# Nanobody mutations against a putative pterin-4-alpha-carbinolamine dehydratase

The target was a putative pterin-4-alpha-carbinolamine dehydratase, possibly a single domain of the full protein. The site was a largely helical surface, bordered by loops near the target's N-terminus, that mixed charged and nonpolar side chains.

Target sequence: MAYMLLDAEAVAREVAKLDGWGLGADGVSISKSFKFASFVEAFGFMAEVALVAEKLDHHPDWSNSYSRVDVTLTTHAKKQLTDRDFRLASAMDEAAARRS

Starting nanobody (VHH): QVQLVESGGGLVQAGGSLRLSCAASGRTDILLRIGWFRQAPGKERESVAAINWLLDSTHYADSVKGRFTISRDNSKNTVYLQMNSLKPEDTAVYYCAAGFSGRWSDPSSYAYWGQGTQVTVSS

Computed backbone of the complex, before any changes:
């Protein structure tokens, strides 16, 4: 599906709508670290997000260490941020909120 | 790039029901959520309900929980707000809004807005 490309001003605006996400130094990625009460909660979060990522055909660069999940989002095909990055970020925030 | 058209507003007696519709067109493939907001005269706009298309989740303001139901028609890019047990306090202009990021209850999370439909609940 076609992407909605975001210029720097739109990116800044979209990042401001999110809580705890930061714009990468490269200007083309956003990152957030999620902390959960347990490994099981962290893994469950990742499993739920994996289903969303498949629906969106957009997958995070992420890692898990015990109860922490570190996430970086970018649209590799465009070498920039797109609507898919912000849609996935927002879905991740909702999934995490259900586990707090 | 996304157009929203509300319909279904009107005048109804307290205790009655109305069903609002929001038809989305254009680049609907970029959307994360569609929500309903309302604004009564002299009051701030407040969130009412939202439906997230990726998580299949719904959210409701406490003041409408149990009385209002948000749903979507997968085949038509149309979202409905079924409003039951209406009260005079529900009187407002209801707006459909759409966005691709942010929180469901934050108006700034929604980039696209309809023109609004009036709902008036008389006692």
């Amino acid at each position: 599906m076609a992407y909605m490309l975001l210029d720097a001003e739109a990116v800044a605006r979209e990042v401001a709508k999110l809580d705890g996400w930061g714009l990468g130094a490269d200007g083309v990625s956003i990152s957030k670290s999620f902390k959960f009460a347990s490994f099981v909660e962290a893994f469950g979060f990742m499993a739920e997000v994996a289903l969303v990522a498949e629906k969106l055909d957009h997958h995070p660069d992420w890692s898990n260490s015990y109860s922490r999940v570190d996430v970086t989002l970018t649209t590799h095909a465009k070498k920039q941020l797109t609507d898919r990055d912000f849609r996935l970020a927002s879905a991740m925030d909702e999934a995490a909120a259900r586990r707090s | 790039q996304v157009q929203l058209v509300e319909s279904g507003g009107g005048l109804v007696q307290a205790g009655g029901s109305l069903r609002l519709s929001c038809a989305a067109s254009g680049r609907t493939d970029i959307l994360l959520r569609i929500g309903w907001f309302r604004q009564a005269p002299g009051k701030e706009r407040e969130s009412v309900a939202a439906i997230n298309w990726l998580l299949d989740s719904t959210h409701y303001a406490d003041s409408v929980k149990g009385r209002f139901t948000i749903s979507r028609d997968n085949s038509k890019n149309t979202v409905y707000l079924q409003m039951n047990s209406l009260k005079p306090e529900d009187t407002a202009v209801y707006y459909c809004a759409a966005g691709f990021s942010g929180r469901w209850s934050d108006p700034s999370s929604y980039a696209y807005w309809g023109q609004g439909t009036q709902v008036t609940v008389s006692s």

Nothing was measured experimentally: all structures and binding effects were computational predictions. Residues were numbered sequentially along each chain, without an antibody numbering scheme. A script chose the mutations, all in the binder, and each trial was built on and compared with the current lead, initially the starting nanobody.

## Trial 1: p.Phe100His and p.Gly102Met

Introducing p.Phe100His and p.Gly102Met brought a large decline in predicted binding. In CDR3, Phe100 had rested against target Met4, Glu14, Asp83, Phe86 and Arg87, while the Gly102 backbone hydrogen-bonded to target Ser90. The variant could not be placed reliably. Histidine's polar ring may have suited the patch poorly, or methionine may have crowded a spot that glycine fitted.

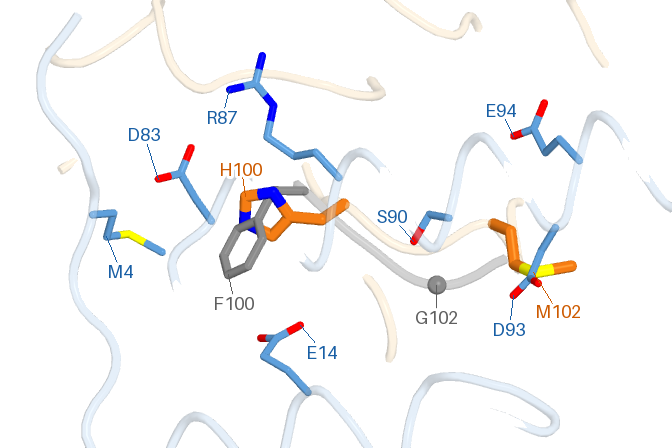
The p.Phe100His and p.Gly102Met variant laid onto the earlier pose, with old side chains in gray, new ones in orange and target residues, including Met4, Arg87 and Ser90, in blue. In every panel, a dashed line is a polar contact in that particular model; a bond that most other predictions lack is treated as absent in the text.

## Trial 2: p.Arg33Lys and p.Ser57Trp

When p.Arg33Lys and p.Ser57Trp were applied, predicted binding stayed roughly flat. Arg33 in CDR1 had formed a salt bridge with target Glu94, but lysine held no lasting contact. In CDR2, Ser57's hydrogen bond to Glu94 gave way to tryptophan packing against target Glu48, Glu94, Ala95 and Arg98. The new packing may have offset the lost polar bonds. The current lead was unchanged.

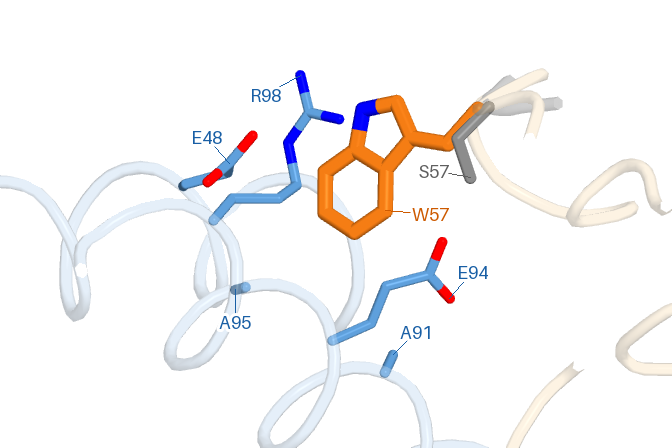
The p.Ser57Trp mutation beside target Glu48, Glu94, Ala95 and Arg98.

## Trial 3: p.Leu32Tyr and p.Arg33Lys

Once the binder acquired p.Leu32Tyr and p.Arg33Lys, the complex was predicted to be far more stable. Leu32 in CDR1 had only grazed target Arg87 and Ser90. Tyrosine lay along target Arg87, Ser90, Ala91 and Glu94, hydrogen-bonding to Glu94 and to the backbone of Ser90 and Ala91. Elsewhere, binder Gln1 reached target Met4, and Phe100 reached target Leu6.

A ring tipped with a hydroxyl can both cover a helix surface and bond to it. Since Lys33 again gave up the salt bridge, tyrosine was the likelier source of the gain, though it was not tested alone. This variant became the current lead.

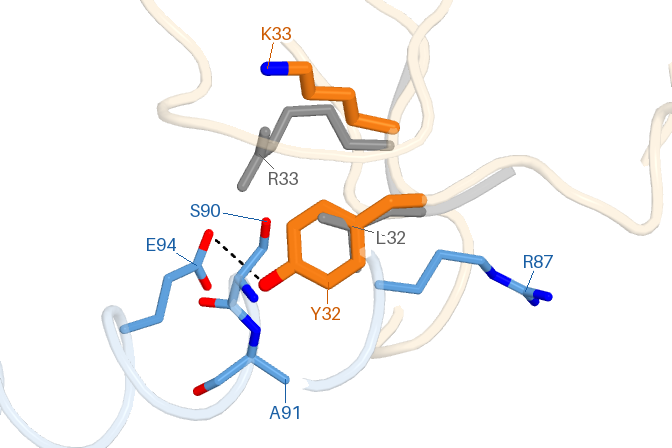
The p.Leu32Tyr and p.Arg33Lys mutations with target Arg87, Ser90, Ala91 and Glu94.

## Trial 4: p.Ile30Leu and p.Ser57Thr

The computed effect of p.Ile30Leu and p.Ser57Thr was sharply reduced target engagement. Ile30 in CDR1 had packed against target Met4 and Asp83, its backbone bonding to target Arg87, whereas Ser57 no longer had a stable partner. No dependable binding mode emerged. Leucine's different branching may have disturbed a close fit, but the threonine could not be excluded as the cause.

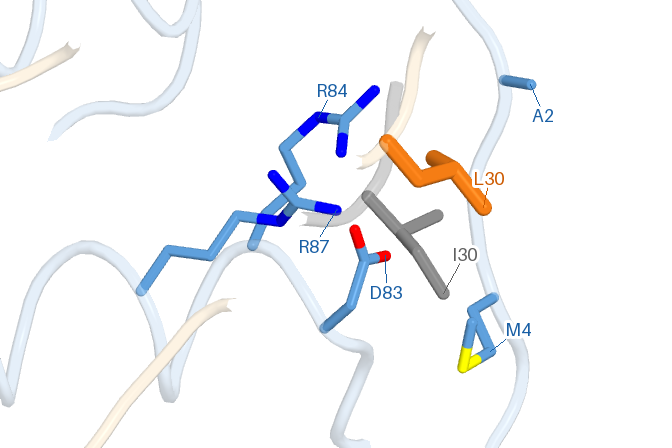
The p.Ile30Leu mutation near target Met4, Asp83 and Arg87.

## Trial 5: p.Leu55Arg and p.Phe100Ser

The p.Leu55Arg and p.Phe100Ser variant's predicted affinity was much lower than the current lead's. Leu55 in CDR2 had touched target Val52, and Phe100 had covered the patch around target Met4, Leu6 and Phe86. The variant's position was uncertain. Both mutations removed hydrophobic packing partners, one introducing a charge and the other shrinking a ring to a small polar group, so either could have been responsible.

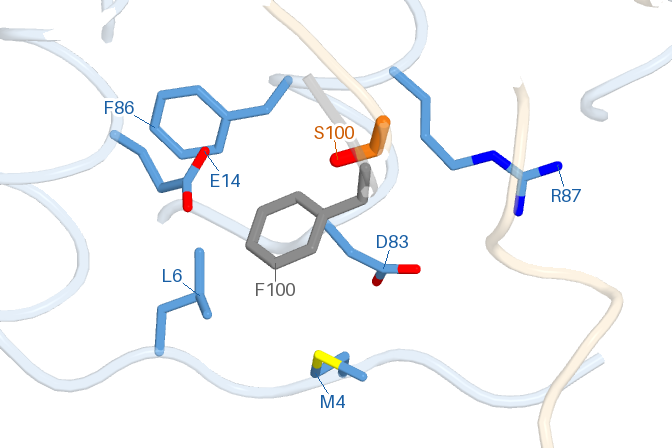
The p.Phe100Ser mutation facing target Met4, Leu6, Phe86 and Arg87.

## Trial 6: p.Leu55Ile and p.Ser109Glu

Introducing p.Leu55Ile and p.Ser109Glu produced a steep drop in predicted binding. Leu55 had leaned on target Val52, and Ser109 in CDR3 had only brushed target Lys17. Isoleucine preserved hydrophobicity and glutamate could in principle pair with that lysine, yet no convincing pose resulted. The earlier contacts did not explain the loss.

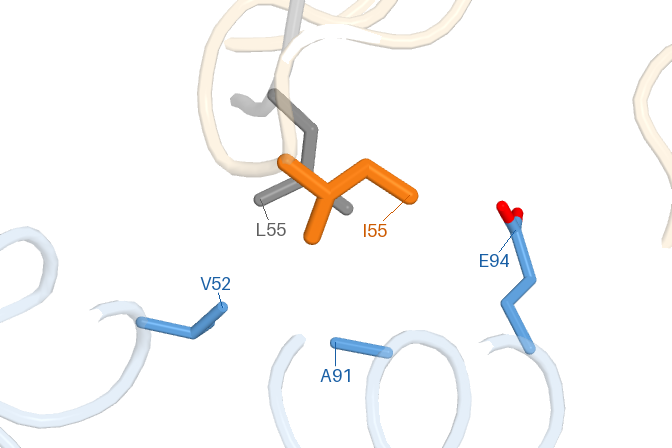
The p.Leu55Ile mutation near target Val52, Ala91 and Glu94.

## Trial 7: p.Gly99Leu

When p.Gly99Leu was applied, predicted binding went down sharply. Gly99 in CDR3 had made no persistent target contact, and the variant could not be positioned with confidence. Because it adjoined binder Phe100, an indirect effect on loop shape in this particular sequence was plausible.

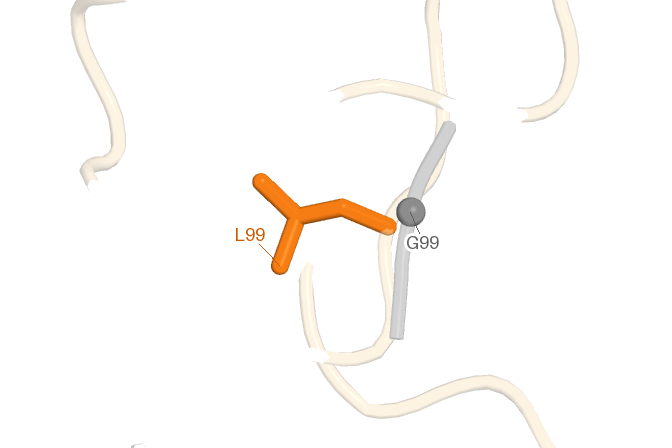
The p.Gly99Leu mutation, with no target residue close enough to draw.

## Trial 8: p.Tyr32His and p.Phe100Gln

With p.Tyr32His and p.Phe100Gln, the modelled complex was far less stable and lacked a trustworthy pose. Tyr32 had spanned the target helix from Arg87 to Glu94, and Phe100 had covered the patch around target Met4 and Phe86. Histidine has less reach than tyrosine and glutamine has no ring, so both contact areas may have suffered.

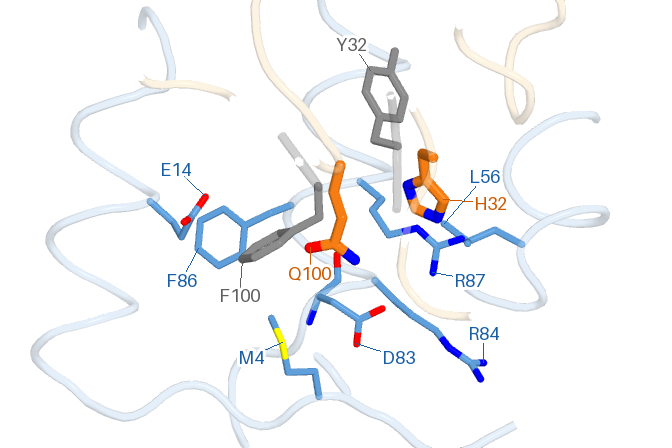
The p.Tyr32His and p.Phe100Gln variant laid onto the earlier pose, near target Met4, Glu14, Phe86 and Arg87.

## Trial 9: p.Asn52Lys

The predicted effect of p.Asn52Lys was much weaker engagement. Like the asparagine it replaced in CDR2, lysine hardly touched target Glu94, and no salt bridge formed. Binder Leu55 gained packing against target Glu48, Ala91 and Glu94. However, Tyr32 lost its packing on target Arg87 and its bond to the Ala91 backbone, and Gln1 left target Met4. The longer side chain may have shifted the binder out of a better fit.

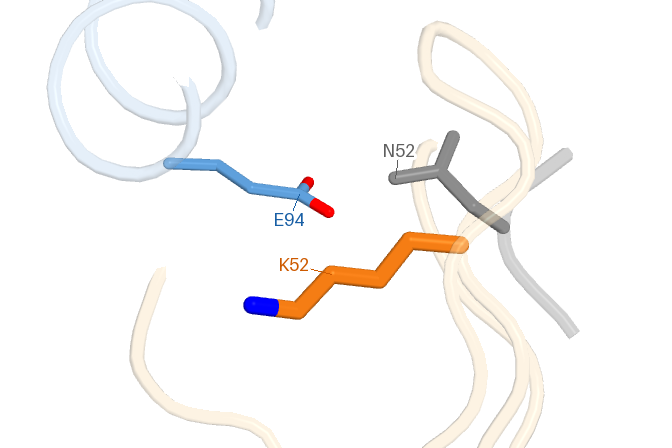
The p.Asn52Lys mutation beside target Glu94.

## Trial 10: p.Arg27Val and p.Leu54Tyr

The p.Arg27Val and p.Leu54Tyr variant appeared to have far lower computed affinity than the current lead. Arg27 in CDR1 had hydrogen-bonded to the backbone of target Ala2. Leu54 in CDR2 had packed against target Lys55 and bonded to it through its own backbone. The variant had no well-defined placement. Valine could not supply arginine's side-chain bond, and tyrosine may have been too bulky.

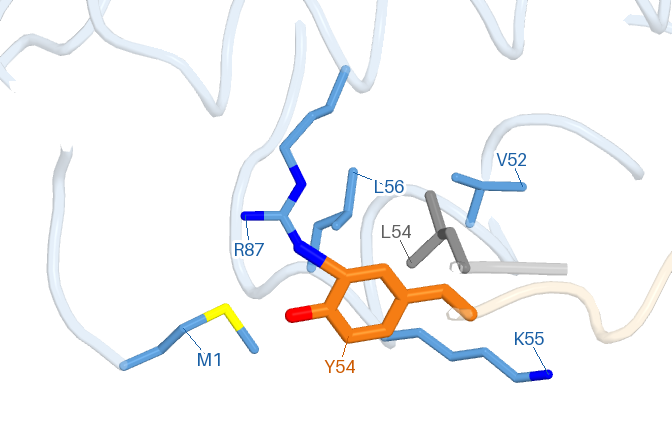
The p.Leu54Tyr mutation near target Val52, Lys55 and Leu56.

## Trial 11: p.Arg27Ile

Introducing p.Arg27Ile gave a large fall in predicted binding, with no reliable pose. This isolated position 27, where arginine had reached the backbone of target Ala2. Isoleucine, like valine, is short and has no side-chain hydrogen-bond donor, suggesting that arginine's reach and polarity helped secure this edge of the interface.

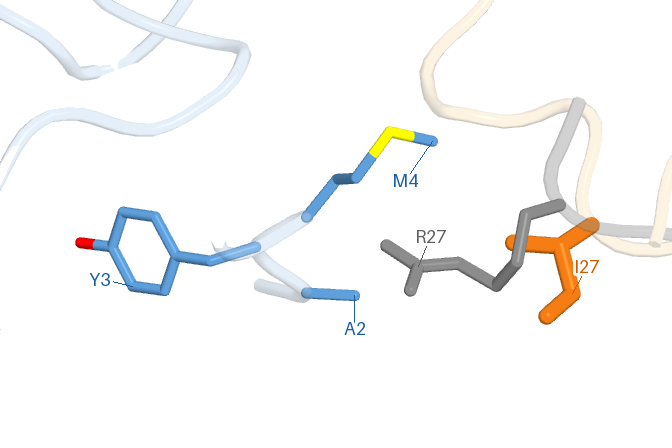
The p.Arg27Ile mutation beside target Ala2, Tyr3 and Met4.

## Trial 12: p.Arg27Ile and p.Phe100Ile

When p.Arg27Ile and p.Phe100Ile were applied together, predicted binding went far down. Neither the bond to target Ala2 nor the packing around target Phe86 could be traced, as the pose was uncertain. Since p.Arg27Ile had caused a large loss alone, this trial said little about isoleucine at position 100.

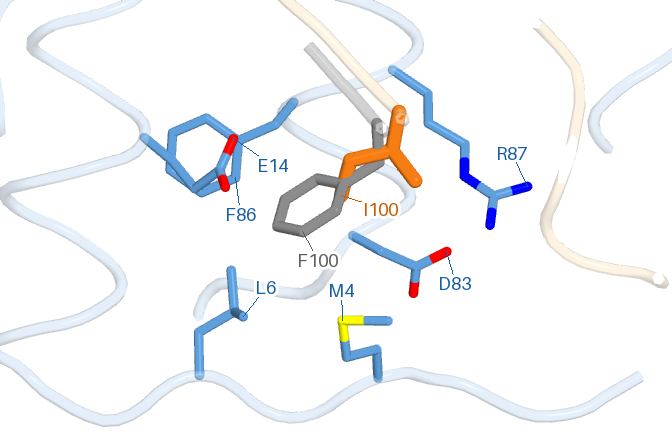
The p.Phe100Ile mutation facing target Met4, Leu6, Phe86 and Arg87.

## Trial 13: p.Lys33Tyr and p.Ser108Ala

Once the binder acquired p.Lys33Tyr and p.Ser108Ala, the complex was predicted to be more stable. Lys33 had lacked a steady partner, whereas tyrosine both packed against target Glu94 and hydrogen-bonded to it. In CDR3, Ser108 had skimmed target Lys17, and Ala108 bonded to it through the backbone. Binder Tyr32 lost its bond to the target Ser90 backbone. Either new interaction could have outweighed that loss, and both mutations passed into the current lead.

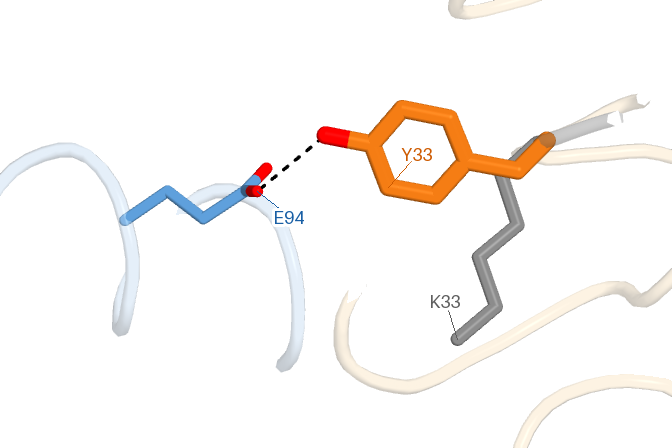
The p.Lys33Tyr mutation beside target Glu94.

## Trial 14: p.Tyr112Pro

Computed engagement with p.Tyr112Pro was comparable to that of the current lead. Tyr112 in CDR3 had made only glancing contact with target Met4, and proline made none that lasted. This ring apparently contributed little to the interface. The mutation was not kept.

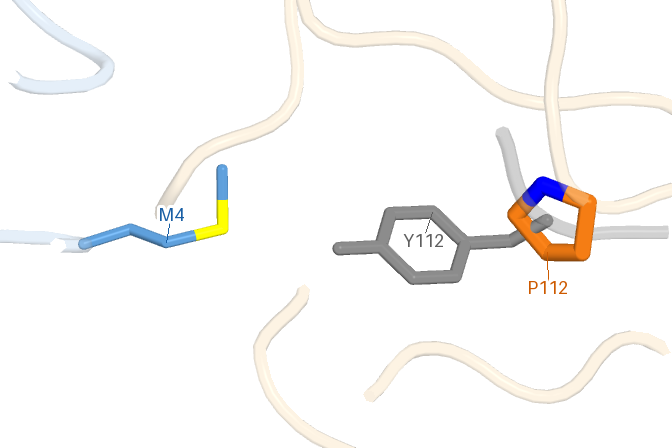
The p.Tyr112Pro mutation near target Met4.

## Trial 15: p.Gly99Leu

The p.Gly99Leu variant's predicted affinity was higher than the current lead's. Neither glycine nor leucine held a target contact, but other residues adjusted. Binder Ser101 now packed against target Glu14 and bonded to its backbone instead of its side chain. The Ser109 backbone bonded to target Lys17, while Leu54 lost its backbone bond to target Lys55.

The same mutation had fared far worse in trial 7, before Tyr33 and Ala108 were present. Leucine may therefore have shaped CDR3 in a way that depended on those residues. The variant became the current lead.

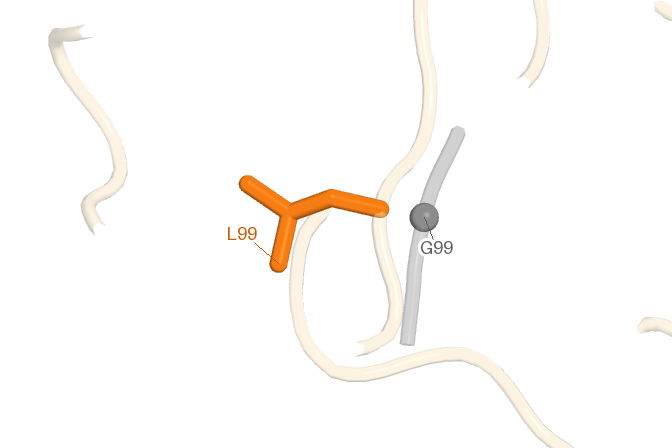
The p.Gly99Leu mutation, with no target residue near enough to be shown.

## Trial 16: p.Phe100Tyr

Introducing p.Phe100Tyr brought a decline in predicted binding. Tyrosine kept the packing against target Met4 and Glu14 and added a hydrogen bond to Glu14, but lost target Leu6, Asp83, Phe86 and Arg87. Binder Ser101 also reverted to its earlier bond with Glu14. The hydroxyl may have drawn the ring toward the glutamate, trading broad packing for a polar contact. The mutation was dropped.

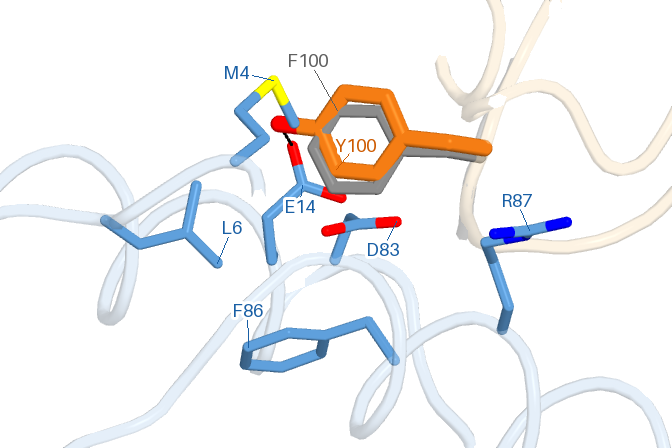
The p.Phe100Tyr mutation among target Met4, Leu6, Glu14, Asp83, Phe86 and Arg87.

## The resulting design

The best design overall came from trial 15 and carried p.Leu32Tyr, p.Arg33Tyr, p.Gly99Leu and p.Ser108Ala relative to the start. It was predicted to bind far better than the starting nanobody, with a confidently modelled interface.

Final sequence: QVQLVESGGGLVQAGGSLRLSCAASGRTDILYYIGWFRQAPGKERESVAAINWLLDSTHYADSVKGRFTISRDNSKNTVYLQMNSLKPEDTAVYYCAALFSGRWSDPASYAYWGQGTQVTVSS

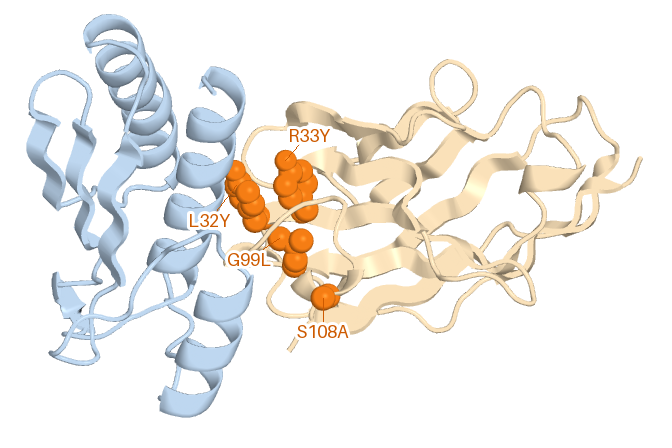
The whole final complex, with the target in pale blue, the binder in pale orange and side chains that differ from the start as orange spheres.

## What the target wanted from a binder

The predictions favored aromatic side chains at the core of the interface. Binder Phe100 covered the patch around target Met4, Leu6 and Phe86. Every variant replacing it fared worse, although only tyrosine was tested alone. Tyrosines at binder positions 32 and 33 combined packing with hydrogen bonds around target Glu94, where the original salt bridge was dispensable.

At the edges, the predictions favored keeping Arg27 as a long donor to the target Ala2 backbone. Less certainly, they supported the aliphatic binder residues Ile30 against target Met4, Leu54 against target Lys55 and Leu56, and Leu55 against target Val52. The backbones of binder Asp29 and Ile30 held target Arg87, while those of Gly102 and Ser109 held target Ser90 and Lys17. Leu99 was favored only with Tyr33 and Ala108 in place.

The changes to avoid, by these predictions, were a short nonpolar residue at binder position 27, lysine at 52 despite the nearby target glutamate, and a polar group at 100 that came at the cost of packing.